Sequence variants of a nanobody against a flavin reductase

The target was a flavin reductase from Micromonospora.

Target sequence: MTRDRPRAGAPHGPDRPSWRCRACAHPWPCGPAKLDLVRTYAGDPVGLCVYLCAQLHDAVADLCAADPAGQPDAGALFTRFIGWALRRRD

Starting nanobody, numbered sequentially along the chain: EVQLLESGGGEVQPGGSLRLSCAASGFTSDNFLMSWYRQAPGKQREWVSVILIPDFTFYAESVKGRFTISRDNAKNTLYLQMSSLRAEDTAVYYCAKYSSGSGDYDLYWGQGTLVTVKP

Structure prediction before any mutation:
Amino acid sequence: MTRDRPRAGAPHGPDRPSWRCRACAHPWPCGPAKLDLVRTYAGDPVGLCVYLCAQLHDAVADLCAADPAGQPDAGALFTRFIGWALRRRD
Amino acid sequence: EVQLLESGGGEVQPGGSLRLSCAASGFTSDNFLMSWYRQAPGKQREWVSVILIPDFTFYAESVKGRFTISRDNAKNTLYLQMSSLRAEDTAVYYCAKYSSGSGDYDLYWGQGTLVTVKP
Repeated sequence: MTRDRPRAGAPHGPDRPSWRCRACAHPWPCGPAKLDLVRTYAGDPVGLCVYLCAQLHDAVADLCAADPAGQPDAGALFTRFIGWALRRRD
Repeated sequence: EVQLLESGGGEVQPGGSLRLSCAASGFTSDNFLMSWYRQAPGKQREWVSVILIPDFTFYAESVKGRFTISRDNAKNTLYLQMSSLRAEDTAVYYCAKYSSGSGDYDLYWGQGTLVTVKP
């Protein structure tokens, strides 16, 4: 609730099911989205992790629905969604 | 109602092993993302490990090679096998499960189980 983006339809949010940023079309989270998330979750690294896990879950579900016979690269998805945030824990 | 119940904590000597369990109930759909966190006395809670569907696993650098996350989907239970335990592993360990049912986007938490590594 208090961790939501400041305005409805946050400009650097994910476009589903592509998971590209709806503002800049780069893979989400894009650079601006990461900056916004760090600011939103300042002092709350667990809250940031919770949010990113939620997004990763939805992204894998969308990817699997789009290609049931394929094998998603979970390592790349984890690095993209979660890995950048974990290196800031210290 | 959704519940996560951790067990398996206790006292152990350095270099010892423990296996933590987390029984999940009341969830209606996927076991896609489950994870372990821990909180040492006087410190912030920190991420330890996560398991993704189908069985992709990731670990914090501090535990990589010593801890193994797994799950039994038939029993709806998450496990953390801890080996080569060190004093710095002393913490309350929390199970967490992501849920997207009913529009909720929260990680659900268990009550925690204490692991103490004694000298």

All structures and binding outcomes here were predicted computationally rather than measured.

(1) The first variant put F32Y and F58L into the starting nanobody, our template, where Phe32 in CDR1 lay against the target's His57 and Phe58 in CDR2 against its Gly75 and Phe78. What the pair did to predicted binding was reduce it sharply. No reliable pose emerged, so the cause was unclear, though leucine may have covered Phe78 less well than a ring.

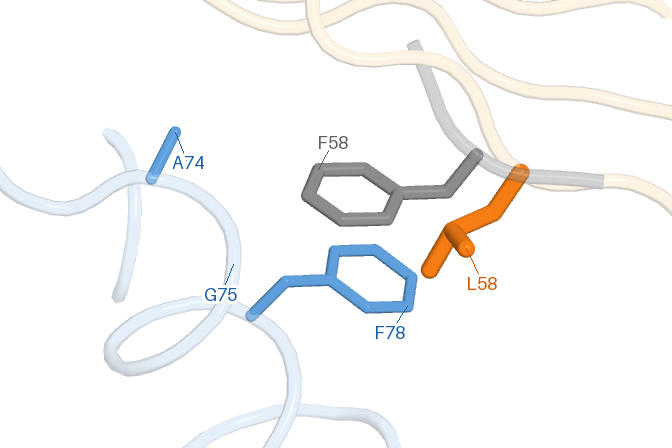
F58L, with the old side chain in gray, the new one in orange, and target Ala74, Gly75 and Phe78 in blue. Dashes in these pictures mark polar contacts in a single prediction; some don't hold up in repeat predictions, and the text doesn't count them.

(2) Next came Y98F and L107Y in CDR3, where Tyr98 touched the target's Ala54 and His57, and Leu107 its Val50. Modelled in complex, this variant seemed about as good a binder, and the template stayed. Both new rings kept those partners and added target Cys53, but the pose shifted and framework contacts with target Cys49 and Phe78 disappeared. Gains and losses perhaps cancelled.

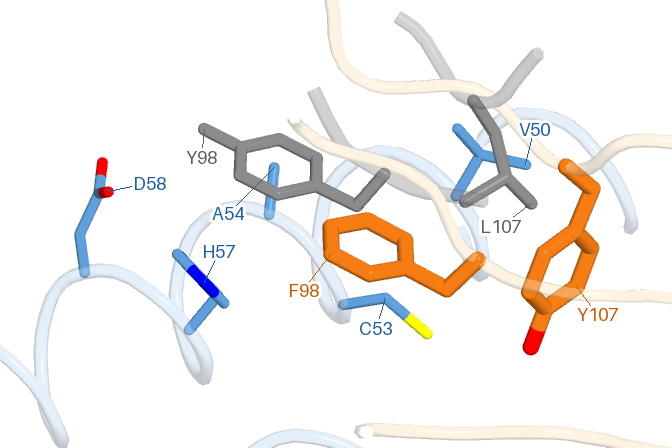
Y98F and L107Y beside target Val50, Cys53, Ala54 and His57.

(3) V50Y and F58I changed the nanobody's Val50 and Phe58, which both rested on target Phe78. For this variant, the interface was predicted to bind worse, and its arrangement was uncertain. Adding bulk at one position while removing a ring at the other may have spoiled the fit around Phe78.

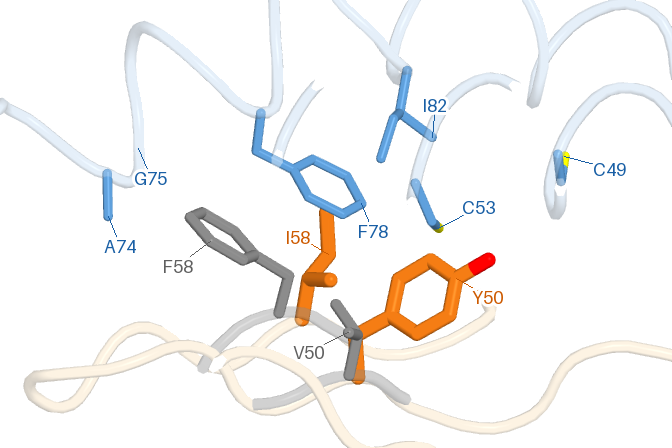
V50Y and F58I near target Cys49, Gly75 and Phe78.

(4) Y98V alone replaced the tyrosine lying against target Ala54 and His57. Owing to this mutation, the complex was predicted to strengthen, and the variant became the template. Val98 only grazed target Val50 and Ala54, while the nanobody's Tyr37 gained a contact with that valine. A smaller side chain plausibly let the surrounding surface settle closer.

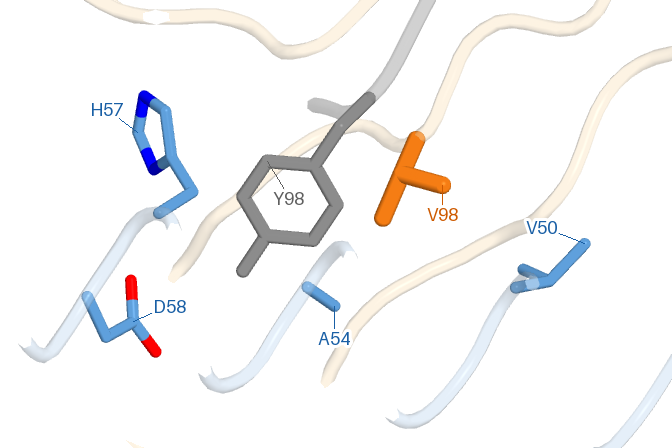
Y98V with target Val50, Ala54, His57 and Asp58.

(5) G101E and Y105M altered CDR3 residues that had no persistent target contact in the new template. Their effect on computed binding was a large reduction, with no dependable pose. Lost contacts could not explain it; perhaps glutamate restricted the loop or brought an unwelcome charge near target Asp58.

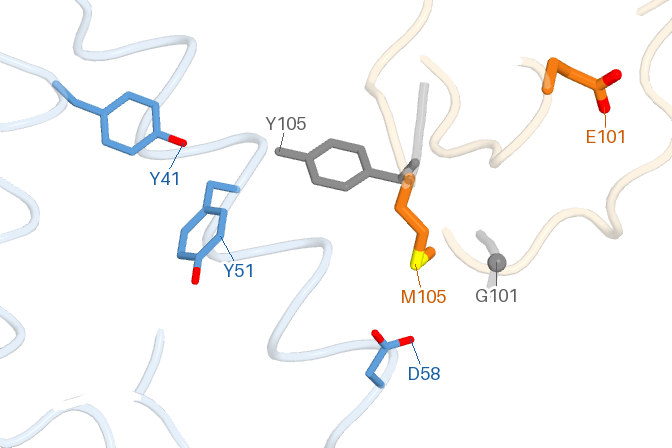
G101E and Y105M laid onto the template's pose, with target Tyr41, Tyr51 and Asp58.

(6) F32Y was paired with L52A. Phe32 brushed target His57, while Leu52 in CDR2 sat against target Leu56 and His57. This variant, modelled with the target, appeared a far weaker binder and could not be placed confidently. Alanine probably left a hydrophobic gap, although the tyrosine may have contributed.

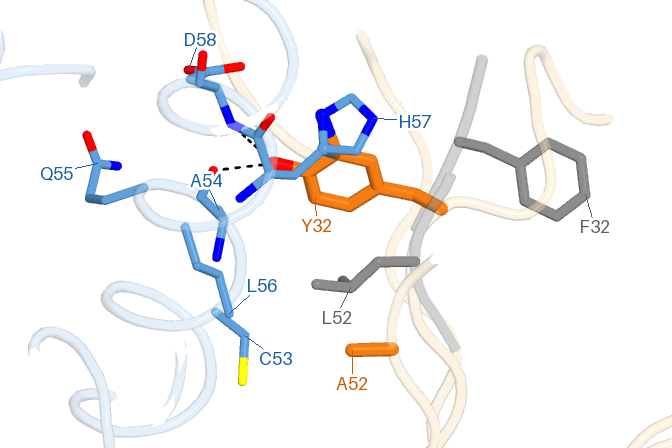
F32Y and L52A around target Leu56 and His57.

(7) N31K and F58A replaced Asn31, which hydrogen-bonded to target His57, and Phe58, which covered target Ala74, Gly75 and Phe78. Here the interface was expected to bind far worse. The pose moved, Lys31 found no lasting partner, and Ala58 retained only Phe78. Losing both the hydrogen bond and the broad aromatic cover likely outweighed a new contact between Tyr105 and target Tyr51.

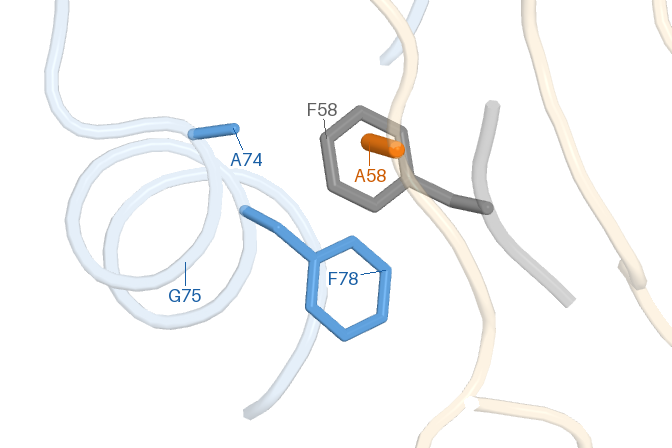
F58A facing target Ala74, Gly75 and Phe78.

(8) F56L and F58V made two CDR2 aromatics aliphatic. Phe56 had touched target Val60 and Ala74, next to the patch under Phe58. With these mutations, the modelled complex weakened greatly. No trustworthy pose remained, but the smaller side chains may have been unable to span this nonpolar surface.

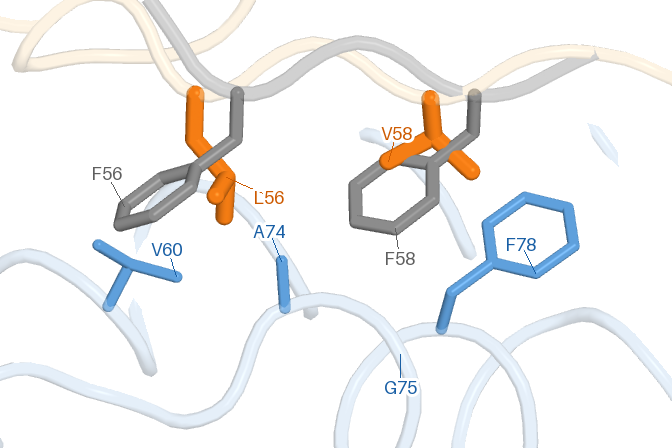
F56L and F58V with target Val60, Ala74, Gly75 and Phe78.

(9) I53S changed a CDR2 isoleucine that only lightly touched target His57 and Val60. What this single mutation did was cut predicted binding severely, leaving the pose unresolved. Such light contacts hardly explained the loss; isoleucine may also have supported the loop's shape in a way that small, polar serine could not.

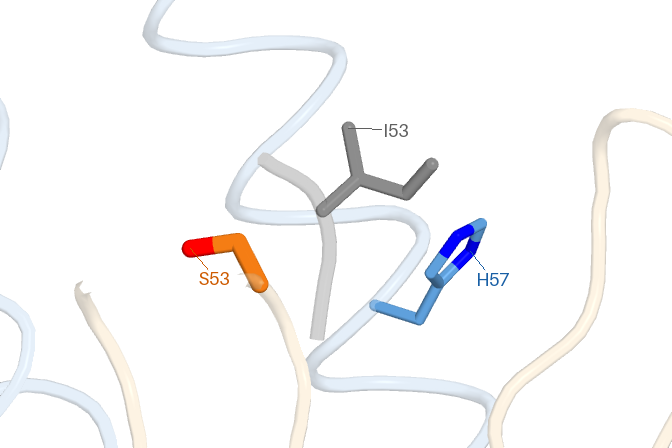
I53S next to target His57.

(10) F58L returned, now with V98T. Phe58 lay across target Ala74, Gly75 and Phe78, and Val98 skimmed target Val50 and Ala54. In the model, this variant looked a much weaker binder, without a settled pose. Both variants containing F58L had thus fared badly, casting suspicion on leucine, though threonine's hydroxyl might also have suited its nonpolar surroundings poorly.

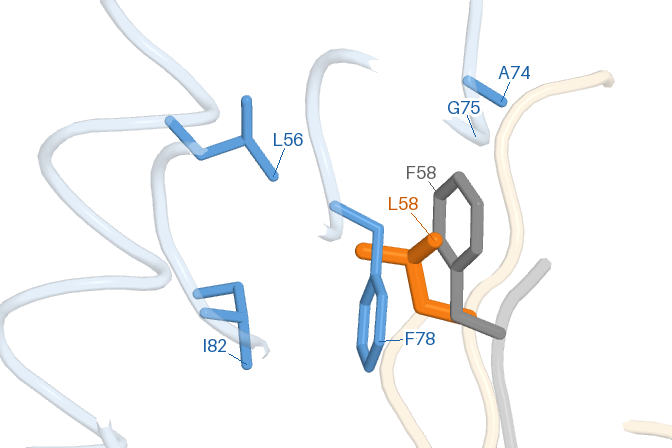
F58L among target Leu56, Ala74, Gly75, Phe78 and Ile82.

(11) F56I, on its own, removed the ring resting on target Val60 and Ala74. For this variant, the interface was computed to bind far worse, and no convincing pose was found. Hydrophobicity alone was apparently insufficient: isoleucine is shorter than phenylalanine and branches close to the backbone.

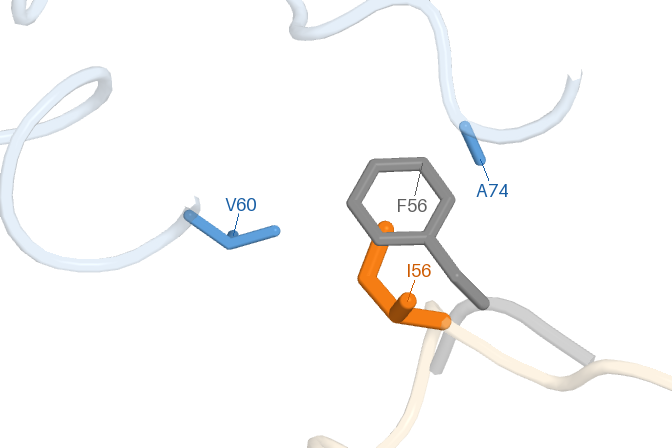
F56I beside target Val60 and Ala74.

(12) F56M exchanged the same ring, over target Val60 and Ala74, for methionine. As a result, the predicted complex weakened, though less than with isoleucine. Met56 kept Val60 but traded Ala74 for target Pro72, and Phe58 lost target Gly75. A long, flexible chain seemed to replace the flat ring only partly.

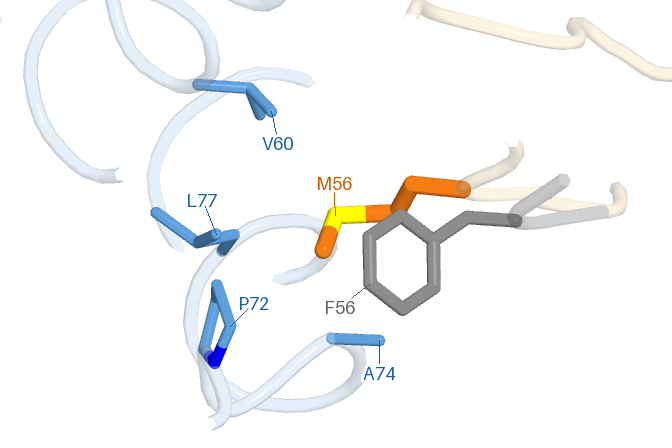
F56M with target Val60, Pro72, Ala74 and Leu77.

(13) P54G in CDR2 and Y105M in CDR3 changed residues without steady partners on the target. What they did to predicted binding was improve it, and this variant became the template. Gly54 still made no regular contact, but Met105 lay against target Val50 and Tyr51, while Ile53 gained a backbone hydrogen bond to target His57 and firmer contact with target Val60. Glycine may have let CDR2 relax while methionine added nonpolar contact; neither was tested alone.

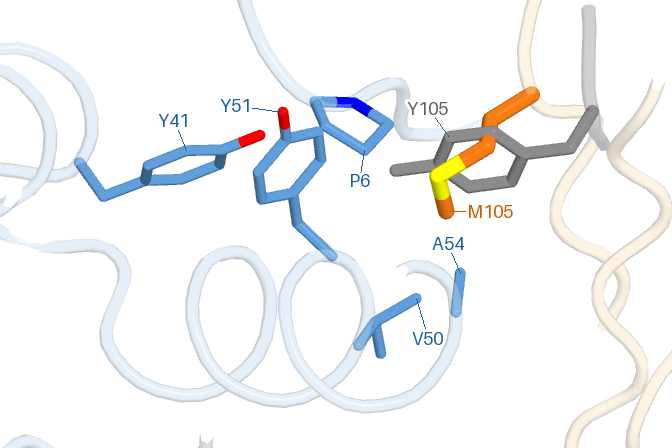
Y105M near target Tyr41, Val50, Tyr51 and Ala54.

(14) F58E and Y108F replaced the ring over target Ala74, Gly75 and Phe78, and a CDR3 tyrosine with no consistent target contact. Modelled in complex, the variant seemed a far weaker binder and had no reliable placement. Putting a charge against that nonpolar patch was the likelier cause.

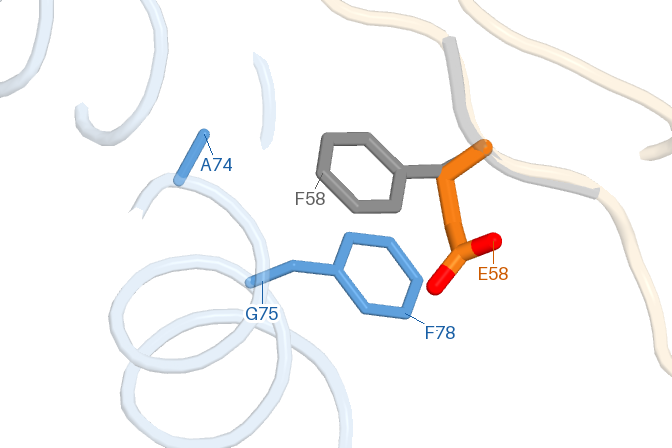
F58E laid onto the template's pose, with target Ala74, Gly75 and Phe78.

(15) F32Y and L33W changed CDR1, where Phe32 made a backbone hydrogen bond to target His57 and Leu33 touched target Cys53, Ala54 and His57. For this pair, the interface was predicted to bind much worse. Trp33 kept leucine's partners, but Tyr32 disengaged, Ile53 lost its hydrogen bond, and Phe58 lost target Gly75. The bulky indole may have pushed its neighbours away, although every variant containing F32Y had fared poorly.

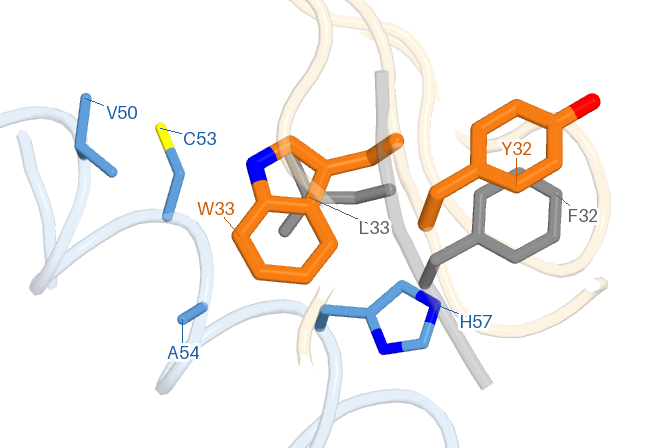
F32Y and L33W with target Val50, Cys53, Ala54 and His57.

(16) N31P and L52E replaced Asn31, now just brushing target His57 and Asp58, and Leu52, which leaned on target Leu56 and His57. Owing to these mutations, the computed complex weakened drastically, with no clear pose. Burying glutamate against Leu56 was probably costly, and proline may have distorted CDR1.

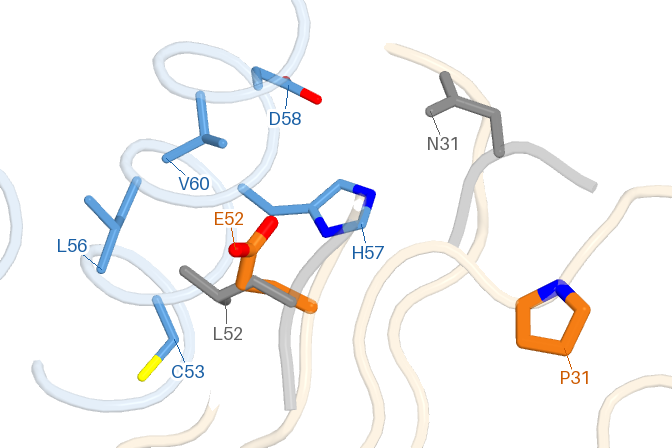
N31P and L52E laid onto the template's pose, with target Leu56, His57 and Asp58.

The best design overall was variant 13, carrying Y98V, P54G and Y105M. It was predicted to bind far better than the start, with moderate confidence in its interface.

Final sequence: EVQLLESGGGEVQPGGSLRLSCAASGFTSDNFLMSWYRQAPGKQREWVSVILIGDFTFYAESVKGRFTISRDNAKNTLYLQMSSLRAEDTAVYYCAKVSSGSGDMDLYWGQGTLVTVKP

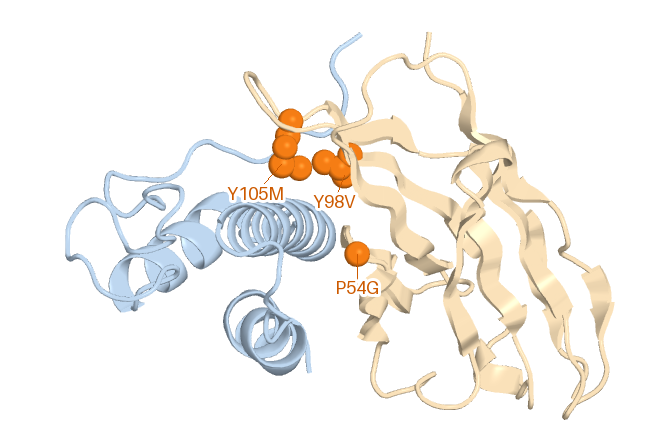
The whole final complex, with the target pale blue, the nanobody pale orange, and the changes P54G, Y98V and Y105M as orange spheres.

So what did this target want? The predictions favored broad hydrophobic cover of its helices. The nanobody's aromatic Phe56 covered target Val60, Pro72 and Ala74, and Phe58 covered Ala74, Gly75 and Phe78. Aliphatic Leu33, Leu52 and Ile53 surrounded target His57, which made backbone hydrogen bonds with the nanobody's Phe32 and Ile53. Framework Tyr37, Arg45, Trp47 and Trp109 together covered target Val46, Cys49, Val50, Phe78 and Leu86. In CDR3, Met105 and Leu107 met target Val50, and Ser100 hydrogen-bonded to target Asp58.

On the nanobody, the predictions also preferred compact valine to tyrosine at 98, and glycine at 54 together with methionine at 105. They disfavored serine at 53 and loss of the ring at 56, each shown by single mutations. On the less direct evidence of paired mutations, they argued against replacing Phe58, shrinking or charging Leu52, enlarging Phe32 or Leu33, and placing glutamate at 101.